Student: How does a nanobody cover exposed hydrophobic side chains while satisfying the charges around them? That is the problem at this site on an archaeal OB domain-containing protein.

Target: MTYQFLRAGEIIRGTIQENGSLKTPLRSNIRNVRLVGLITERIDSENQSLPLSFTFLNLEDGSGSVQVRAFGEKKRQMVEAIKIGDAIMVKGEIGKQEERFYVRPKIARKLSFVDELYNRSRTILSYFLRSI

Starting nanobody: QVQLQESGGGLVQAGGSLRLSCAASGRTENLIAEGWFRQAPGKEREFVATVQTFEPTDVYADFVKGRFTLSRDNAKNMVYLQMNSLKPEDTAVYYCGALTLLNAWRSLSLKFYWGQGTQVTVSS

Predicted starting complex, target first:
Amino acid sequence: MTYQFLRAGEIIRGTIQENGSLKTPLRSNIRNVRLVGLITERIDSENQSLPLSFTFLNLEDGSGSVQVRAFGEKKRQMVEAIKIGDAIMVKGEIGKQEERFYVRPKIARKLSFVDELYNRSRTILSYFLRSI
Amino acid sequence: QVQLQESGGGLVQAGGSLRLSCAASGRTENLIAEGWFRQAPGKEREFVATVQTFEPTDVYADFVKGRFTLSRDNAKNMVYLQMNSLKPEDTAVYYCGALTLLNAWRSLSLKFYWGQGTQVTVSS
């Protein structure tokens, strides 16, 4: 499975095509994405009337923001230890609800300071390589 | 703000069918889930069924046992509850409920809205 390295700003400028994939000004047919950013918000499904299990995170990377939506107990466990202020890497599938883009996580991992720096540099390099 | 309006309730004989509808209006872009609840006289409101607005996942209460089916028309923000093989114990006021995710003041919050209810009466 191949994950496209995207910044949130590219995603939010995109549109969902009829086949369900994301198209941006730079590329098309995007389904699986990899993002790095800071978690600025977290909300859990506790104390709501419907018997749904989810955790939503807001991820910001300086270019924009997207949500990470973990539905179900398995995906909630994946993000259980992630807190506001953490830097993370997330790999997952793109979704959209009305005007709001989100990622359905398949892999989510906290990053150390060094890992964050490395991972942000990889994203920048990816964009540079696409431009030449 | 989301407003919910139920319809389709009424009187039906045991073994019969009814289809309930819930129309959502207002700030519907924030909807993440909708569901049905019911309240019989002298009892607490109980969950019946729910569906997510952007994921094809349904959850039913155990007492449904395949008798009720949810469907959703996302373009119209309509949720339907098809109730078959109705029993006198299904007699209740049925409420539509909706869960929204709000991004207010750079924070996430959840808010739940209730409809007015529709009476379903199942006679023997």

Tutor: Every structure and outcome here reflects a prediction model's judgment of the interface, with nothing measured at the bench. Numbering is sequential along each chain, not an antibody scheme. Initially, CDR3 lies against target Ile43, Phe54 and Phe56, CDR2 reaches Leu52 and Phe71, and CDR1 meets the polar stretch from Gln97 to Arg100.

Student: What does L101N+F112T do in CDR3?

Tutor: Predicted binding is greatly reduced. Binder Leu101 rested on target Phe56, and Phe112 on target Ser49 and Leu50. The mutant has no reliable pose, perhaps because polar replacements cover these surfaces poorly.

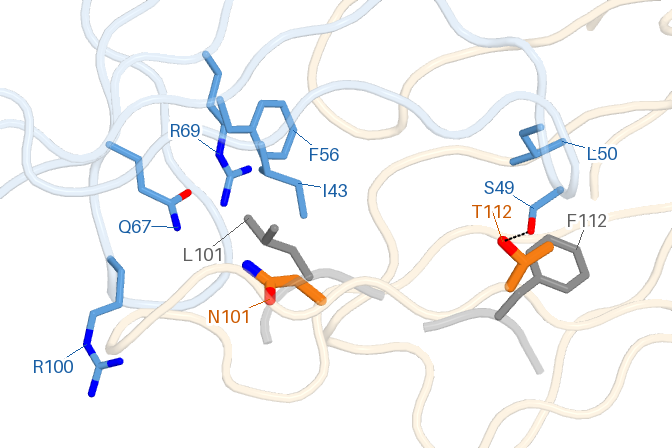
L101N+F112T near target Ser49, Leu50 and Phe56, with old side chains gray, new ones orange and target residues blue. Here and below, any dashes link polar atoms that lie close in one sampled model; the discussion ignores those that don't recur across predictions.

Student: And G35D+L99H?

Tutor: It underperforms badly in silico and cannot be placed confidently. CDR1 Gly35 grazed target Leu50, while CDR3 Leu99 met target Phe54. Added polarity at either position could be responsible.

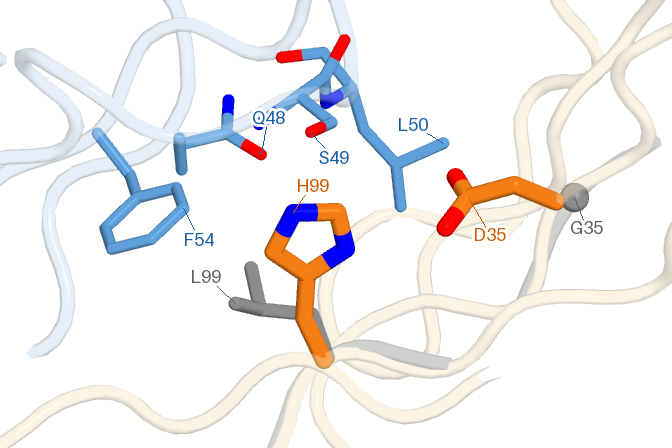
G35D+L99H laid onto the parent's pose, near target Leu50 and Phe54.

Student: What about L110I+F112L?

Tutor: Predicted binding falls sharply, leaving no trustworthy pose. Binder Leu110 lay against target Ile43 and Phe54, and Phe112 against the target's Leu50 loop. Both replacements are hydrophobic, so shape or size probably matters too.

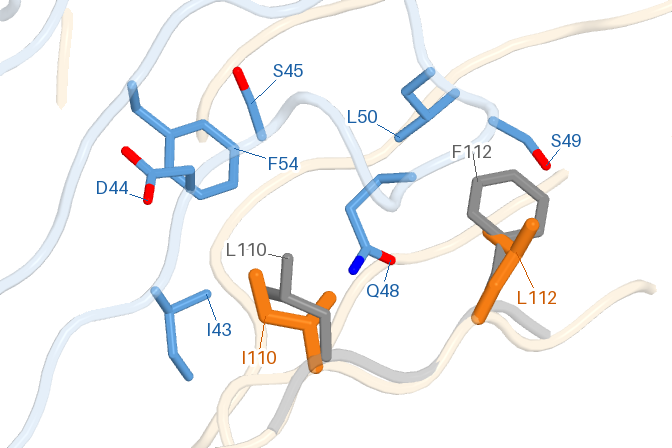
L110I+F112L near target Ile43, Leu50 and Phe54.

Student: How does L31Y+T50L fare?

Tutor: Far worse in silico, so the start remains the parent sequence. CDR1 Leu31 made a backbone hydrogen bond to target Gln97, and CDR2 Thr50 touched target Pro51 and Leu52. Larger residues may crowd the interface, but there is no dependable pose to check.

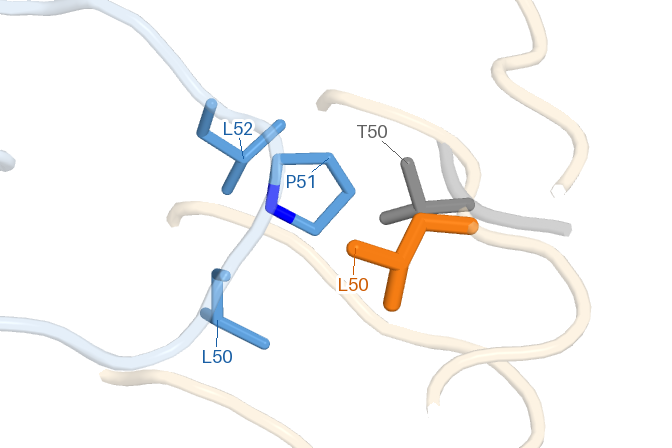
T50L near target Leu50, Pro51 and Leu52.

Student: And E29S+L108W?

Tutor: It outperforms in silico and becomes the parent sequence. In CDR3, Leu108 touched target Glu41 and Ile43. The broader Trp108 also reaches Phe56, Leu57, Asn58 and Gln67 across the target's strands, and makes a backbone hydrogen bond to Glu41.

In CDR1, Ser29 keeps Glu29's contact with target Glu98, plausibly with less charge repulsion, and adds backbone hydrogen bonds to Gln97, Glu98 and Arg100. Binder Thr28 gains a bond to target Glu98, while binder Asn30 loses one to Arg100. Neither edit can take sole credit.

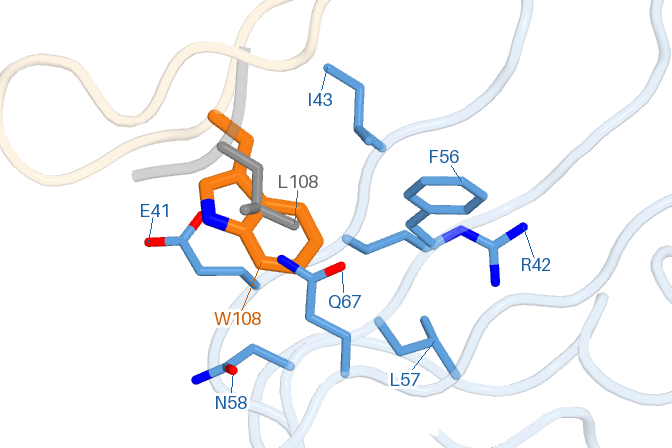
L108W near target Glu41, Ile43, Phe56 and Gln67.

Student: What comes of L31Y+A33S in CDR1?

Tutor: Predicted binding is reduced. Tyr31 keeps the backbone bond to target Gln97, and Ser33, like alanine, only brushes target Leu50 and Leu52. Binder Thr50 leaves target Pro51, but the contacts offer no clear explanation.

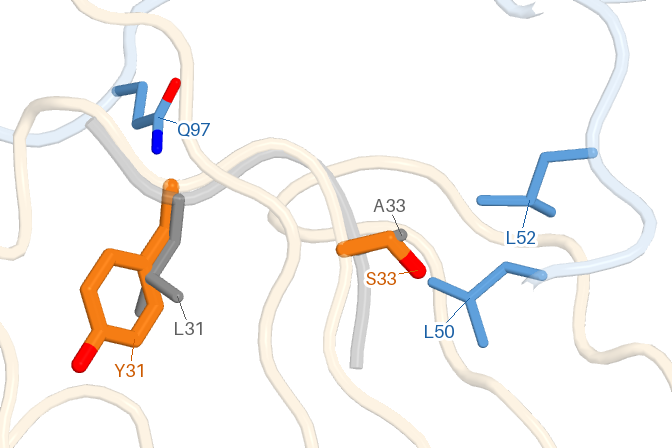
L31Y+A33S near target Leu50, Leu52 and Gln97.

Student: And L31I+G35R?

Tutor: This mutant underperforms heavily in silico. Ile31 retains the backbone bond, and Arg35 reaches target Leu52. However, binder Thr28 and Ser29 lose their bonds to target Glu98 and Arg100, respectively. Fitting arginine in place of glycine may disturb CDR1.

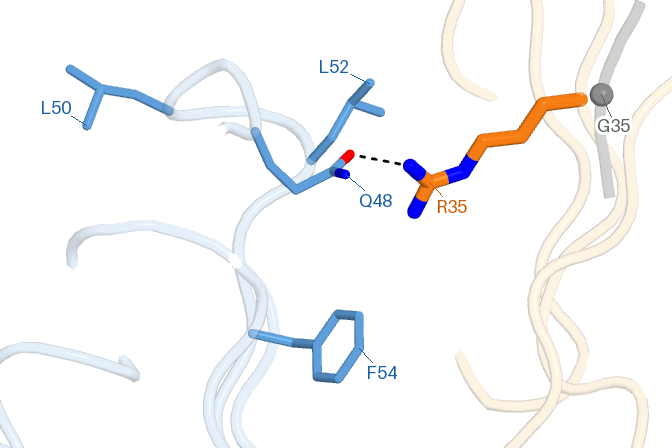
G35R near target Leu50, Leu52 and Phe54.

Student: What about T28K+A33R?

Tutor: Predicted binding drops steeply. Lys28 keeps threonine's backbone bond to target Gln97 but loses the hydrogen bond to Glu98. Arg33 presses against target Leu50, Leu52 and Phe54 and bonds to Leu52's backbone. Those added contacts may not repay the cost of placing a charge among hydrophobic groups.

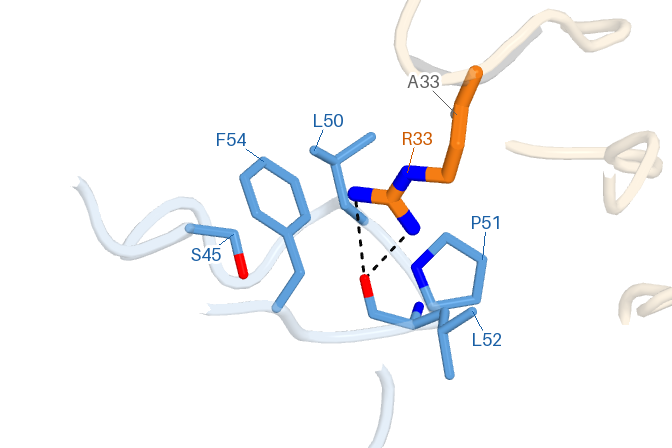
A33R near target Leu50, Leu52 and Phe54.

Student: How does F54Y+E55D do in CDR2?

Tutor: Predicted binding is essentially unchanged, so the parent sequence stays. Binder Tyr54 still touches target Gln97 and adds packing and a backbone bond with Tyr102. The shorter Asp55 remains against target Phe71 but loses glutamate's salt bridge to Arg104. Gain and loss may cancel.

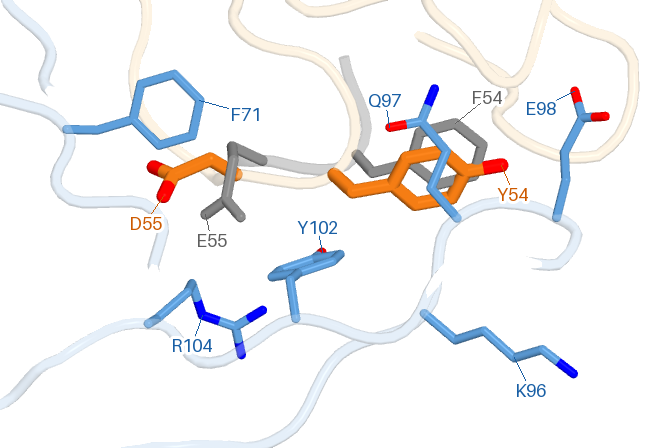
F54Y+E55D near target Phe71, Gln97, Tyr102 and Arg104.

Student: And G35D+F54Y?

Tutor: It comes out about level in silico and is not kept. Asp35 contacts target Leu50 more fully than glycine did, while Tyr54 meets target Gln97 as phenylalanine did. Aspartate seems tolerable here, casting suspicion on L99H in the earlier pairing, although the parent sequence differed.

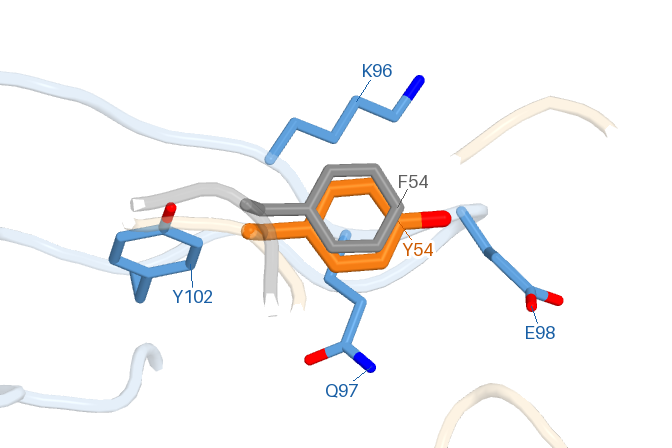
F54Y near target Lys96, Gln97, Glu98 and Tyr102.

Student: What does N30D+F54Y give?

Tutor: Improved predicted binding, and both edits enter the parent sequence. Binder Asn30 only skimmed target Gln97 and Arg100, whereas Asp30 forms a salt bridge with that arginine. Tyr54 stays on target Gln97. Since the other F54Y mutants were level, the new charge pair is the likelier cause.

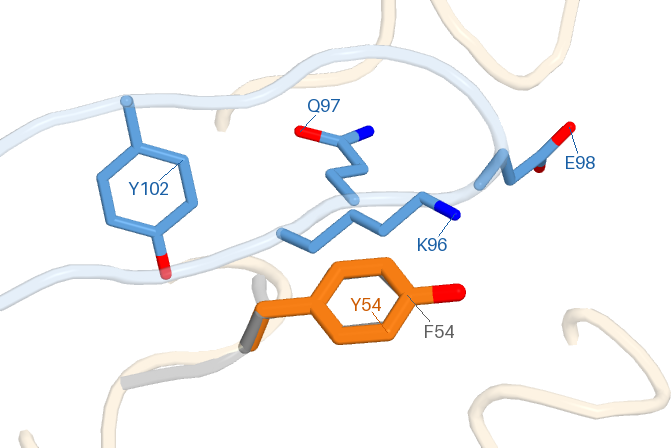
F54Y beside target Lys96, Gln97 and Tyr102.

Student: And N103R+W105G in CDR3?

Tutor: It underperforms in silico. Neither position contacts the target steadily, before or after, so direct contacts don't explain it. Glycine might loosen the loop.

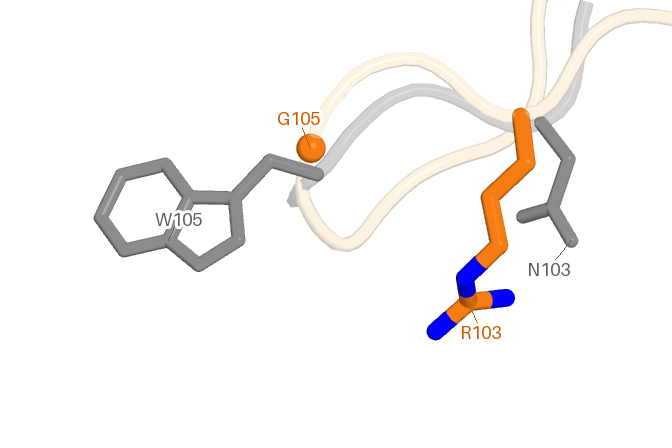
N103R+W105G, with no target residue near enough to draw.

Student: What happens with L99I+L101N?

Tutor: Predicted binding is much reduced, and the pose becomes uncertain. In the parent sequence, Leu99 touches target Gln48 and Phe54, and Leu101 touches target Ile43. Both mutants carrying L101N lose a reliable pose, suggesting that this position needs a hydrophobic side chain.

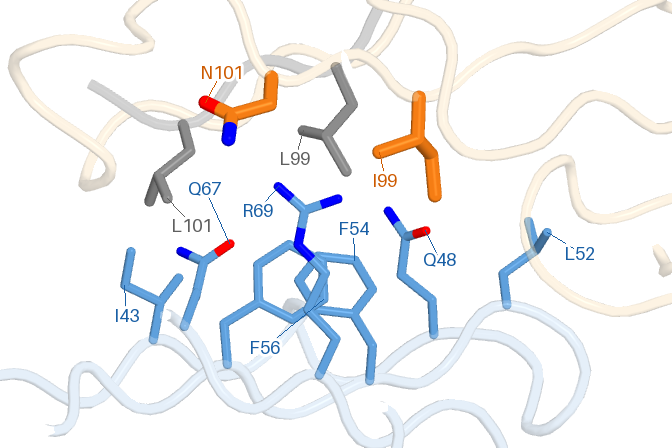
L99I+L101N near target Ile43, Gln48, Phe54 and Phe56.

Student: And Q52A+L99I?

Tutor: Predicted binding improves, making this the parent sequence. Binder Ala52 keeps glutamine's contact with target Phe71 but gives up Leu52, and binder Thr57 now also meets Phe71. Ile99 holds target Phe54 and trades Gln48 for Leu50, plausibly a better hydrophobic match. The edits' contributions cannot be separated, but the result further implicates L101N in the previous mutant.

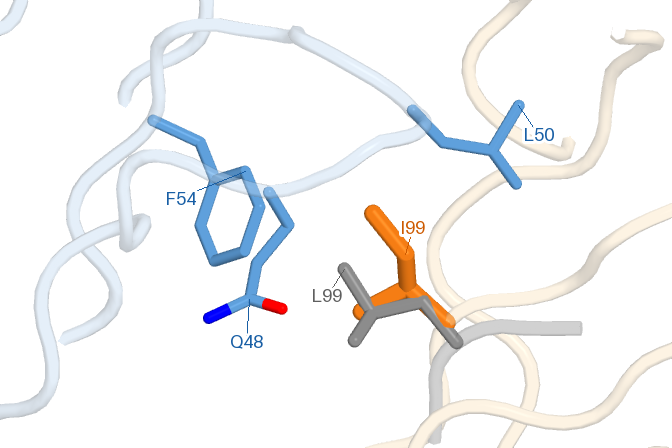
L99I near target Gln48, Leu50 and Phe54.

Student: What about L31I+N103R?

Tutor: It underperforms in silico. Arg103, unlike asparagine, forms a salt bridge with target Glu41, but Ile31 loses leucine's backbone bond to target Gln97. Binder Thr28 also loses its bonds to target Gln97 and Glu98, and Ser29 its bond to Arg100. The weakened CDR1 network may outweigh the new bridge.

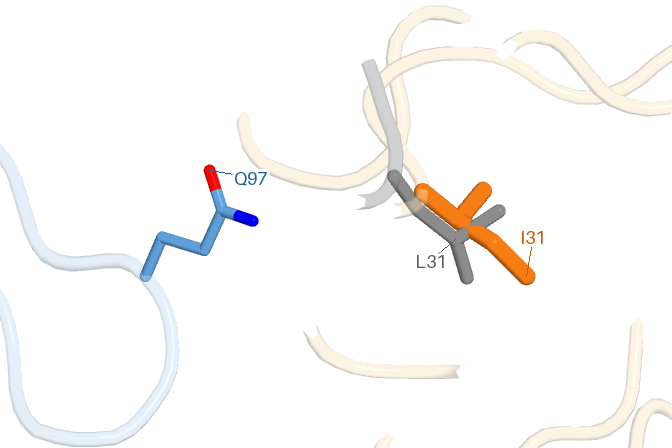
L31I near target Gln97.

Student: Which design is best overall?

Tutor: The one carrying E29S+N30D+Q52A+F54Y+L99I+L108W. It far outperforms the start in silico, with a confidently predicted interface.

Final nanobody: QVQLQESGGGLVQAGGSLRLSCAASGRTSDLIAEGWFRQAPGKEREFVATVATYEPTDVYADFVKGRFTLSRDNAKNMVYLQMNSLKPEDTAVYYCGAITLLNAWRSWSLKFYWGQGTQVTVSS

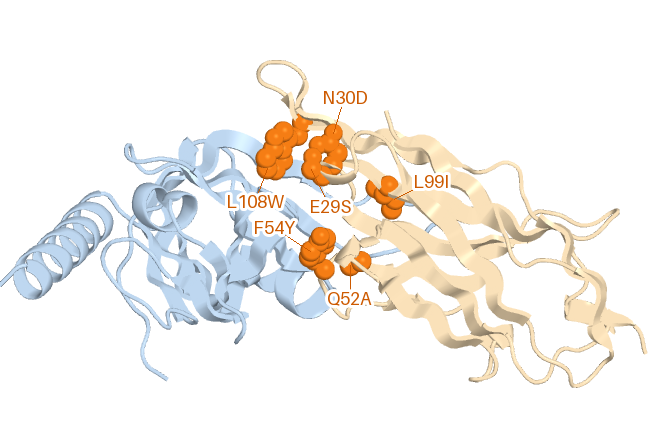
The final complex, with the target pale blue, the binder pale orange and side chains that differ from the start as orange spheres.

Student: So what does this target want from a binder?

Tutor: The predictions favor a hydrophobic center with matched polar edges. In CDR3, that means a broad aromatic at 108 and aliphatic side chains at 99, 101 and 110, together covering target Ile43, Leu50, Phe54 and Phe56. In CDR1, they favor small polar Thr28 and Ser29, plus Leu31, hydrogen bonding along the target's Gln97 to Arg100 stretch, with acidic Asp30 facing Arg100. In CDR2, small Ala52 suits target Phe71, and Glu55 reaches target Arg104.

Because the edits came in pairs, the warnings are inferences. The predictions disfavor polar replacements at binder positions 99 and 101, arginine at 33, 35 or 103, and replacing Leu31 or Phe112. They also argue against gaining contacts at the expense of CDR1's hydrogen bonds.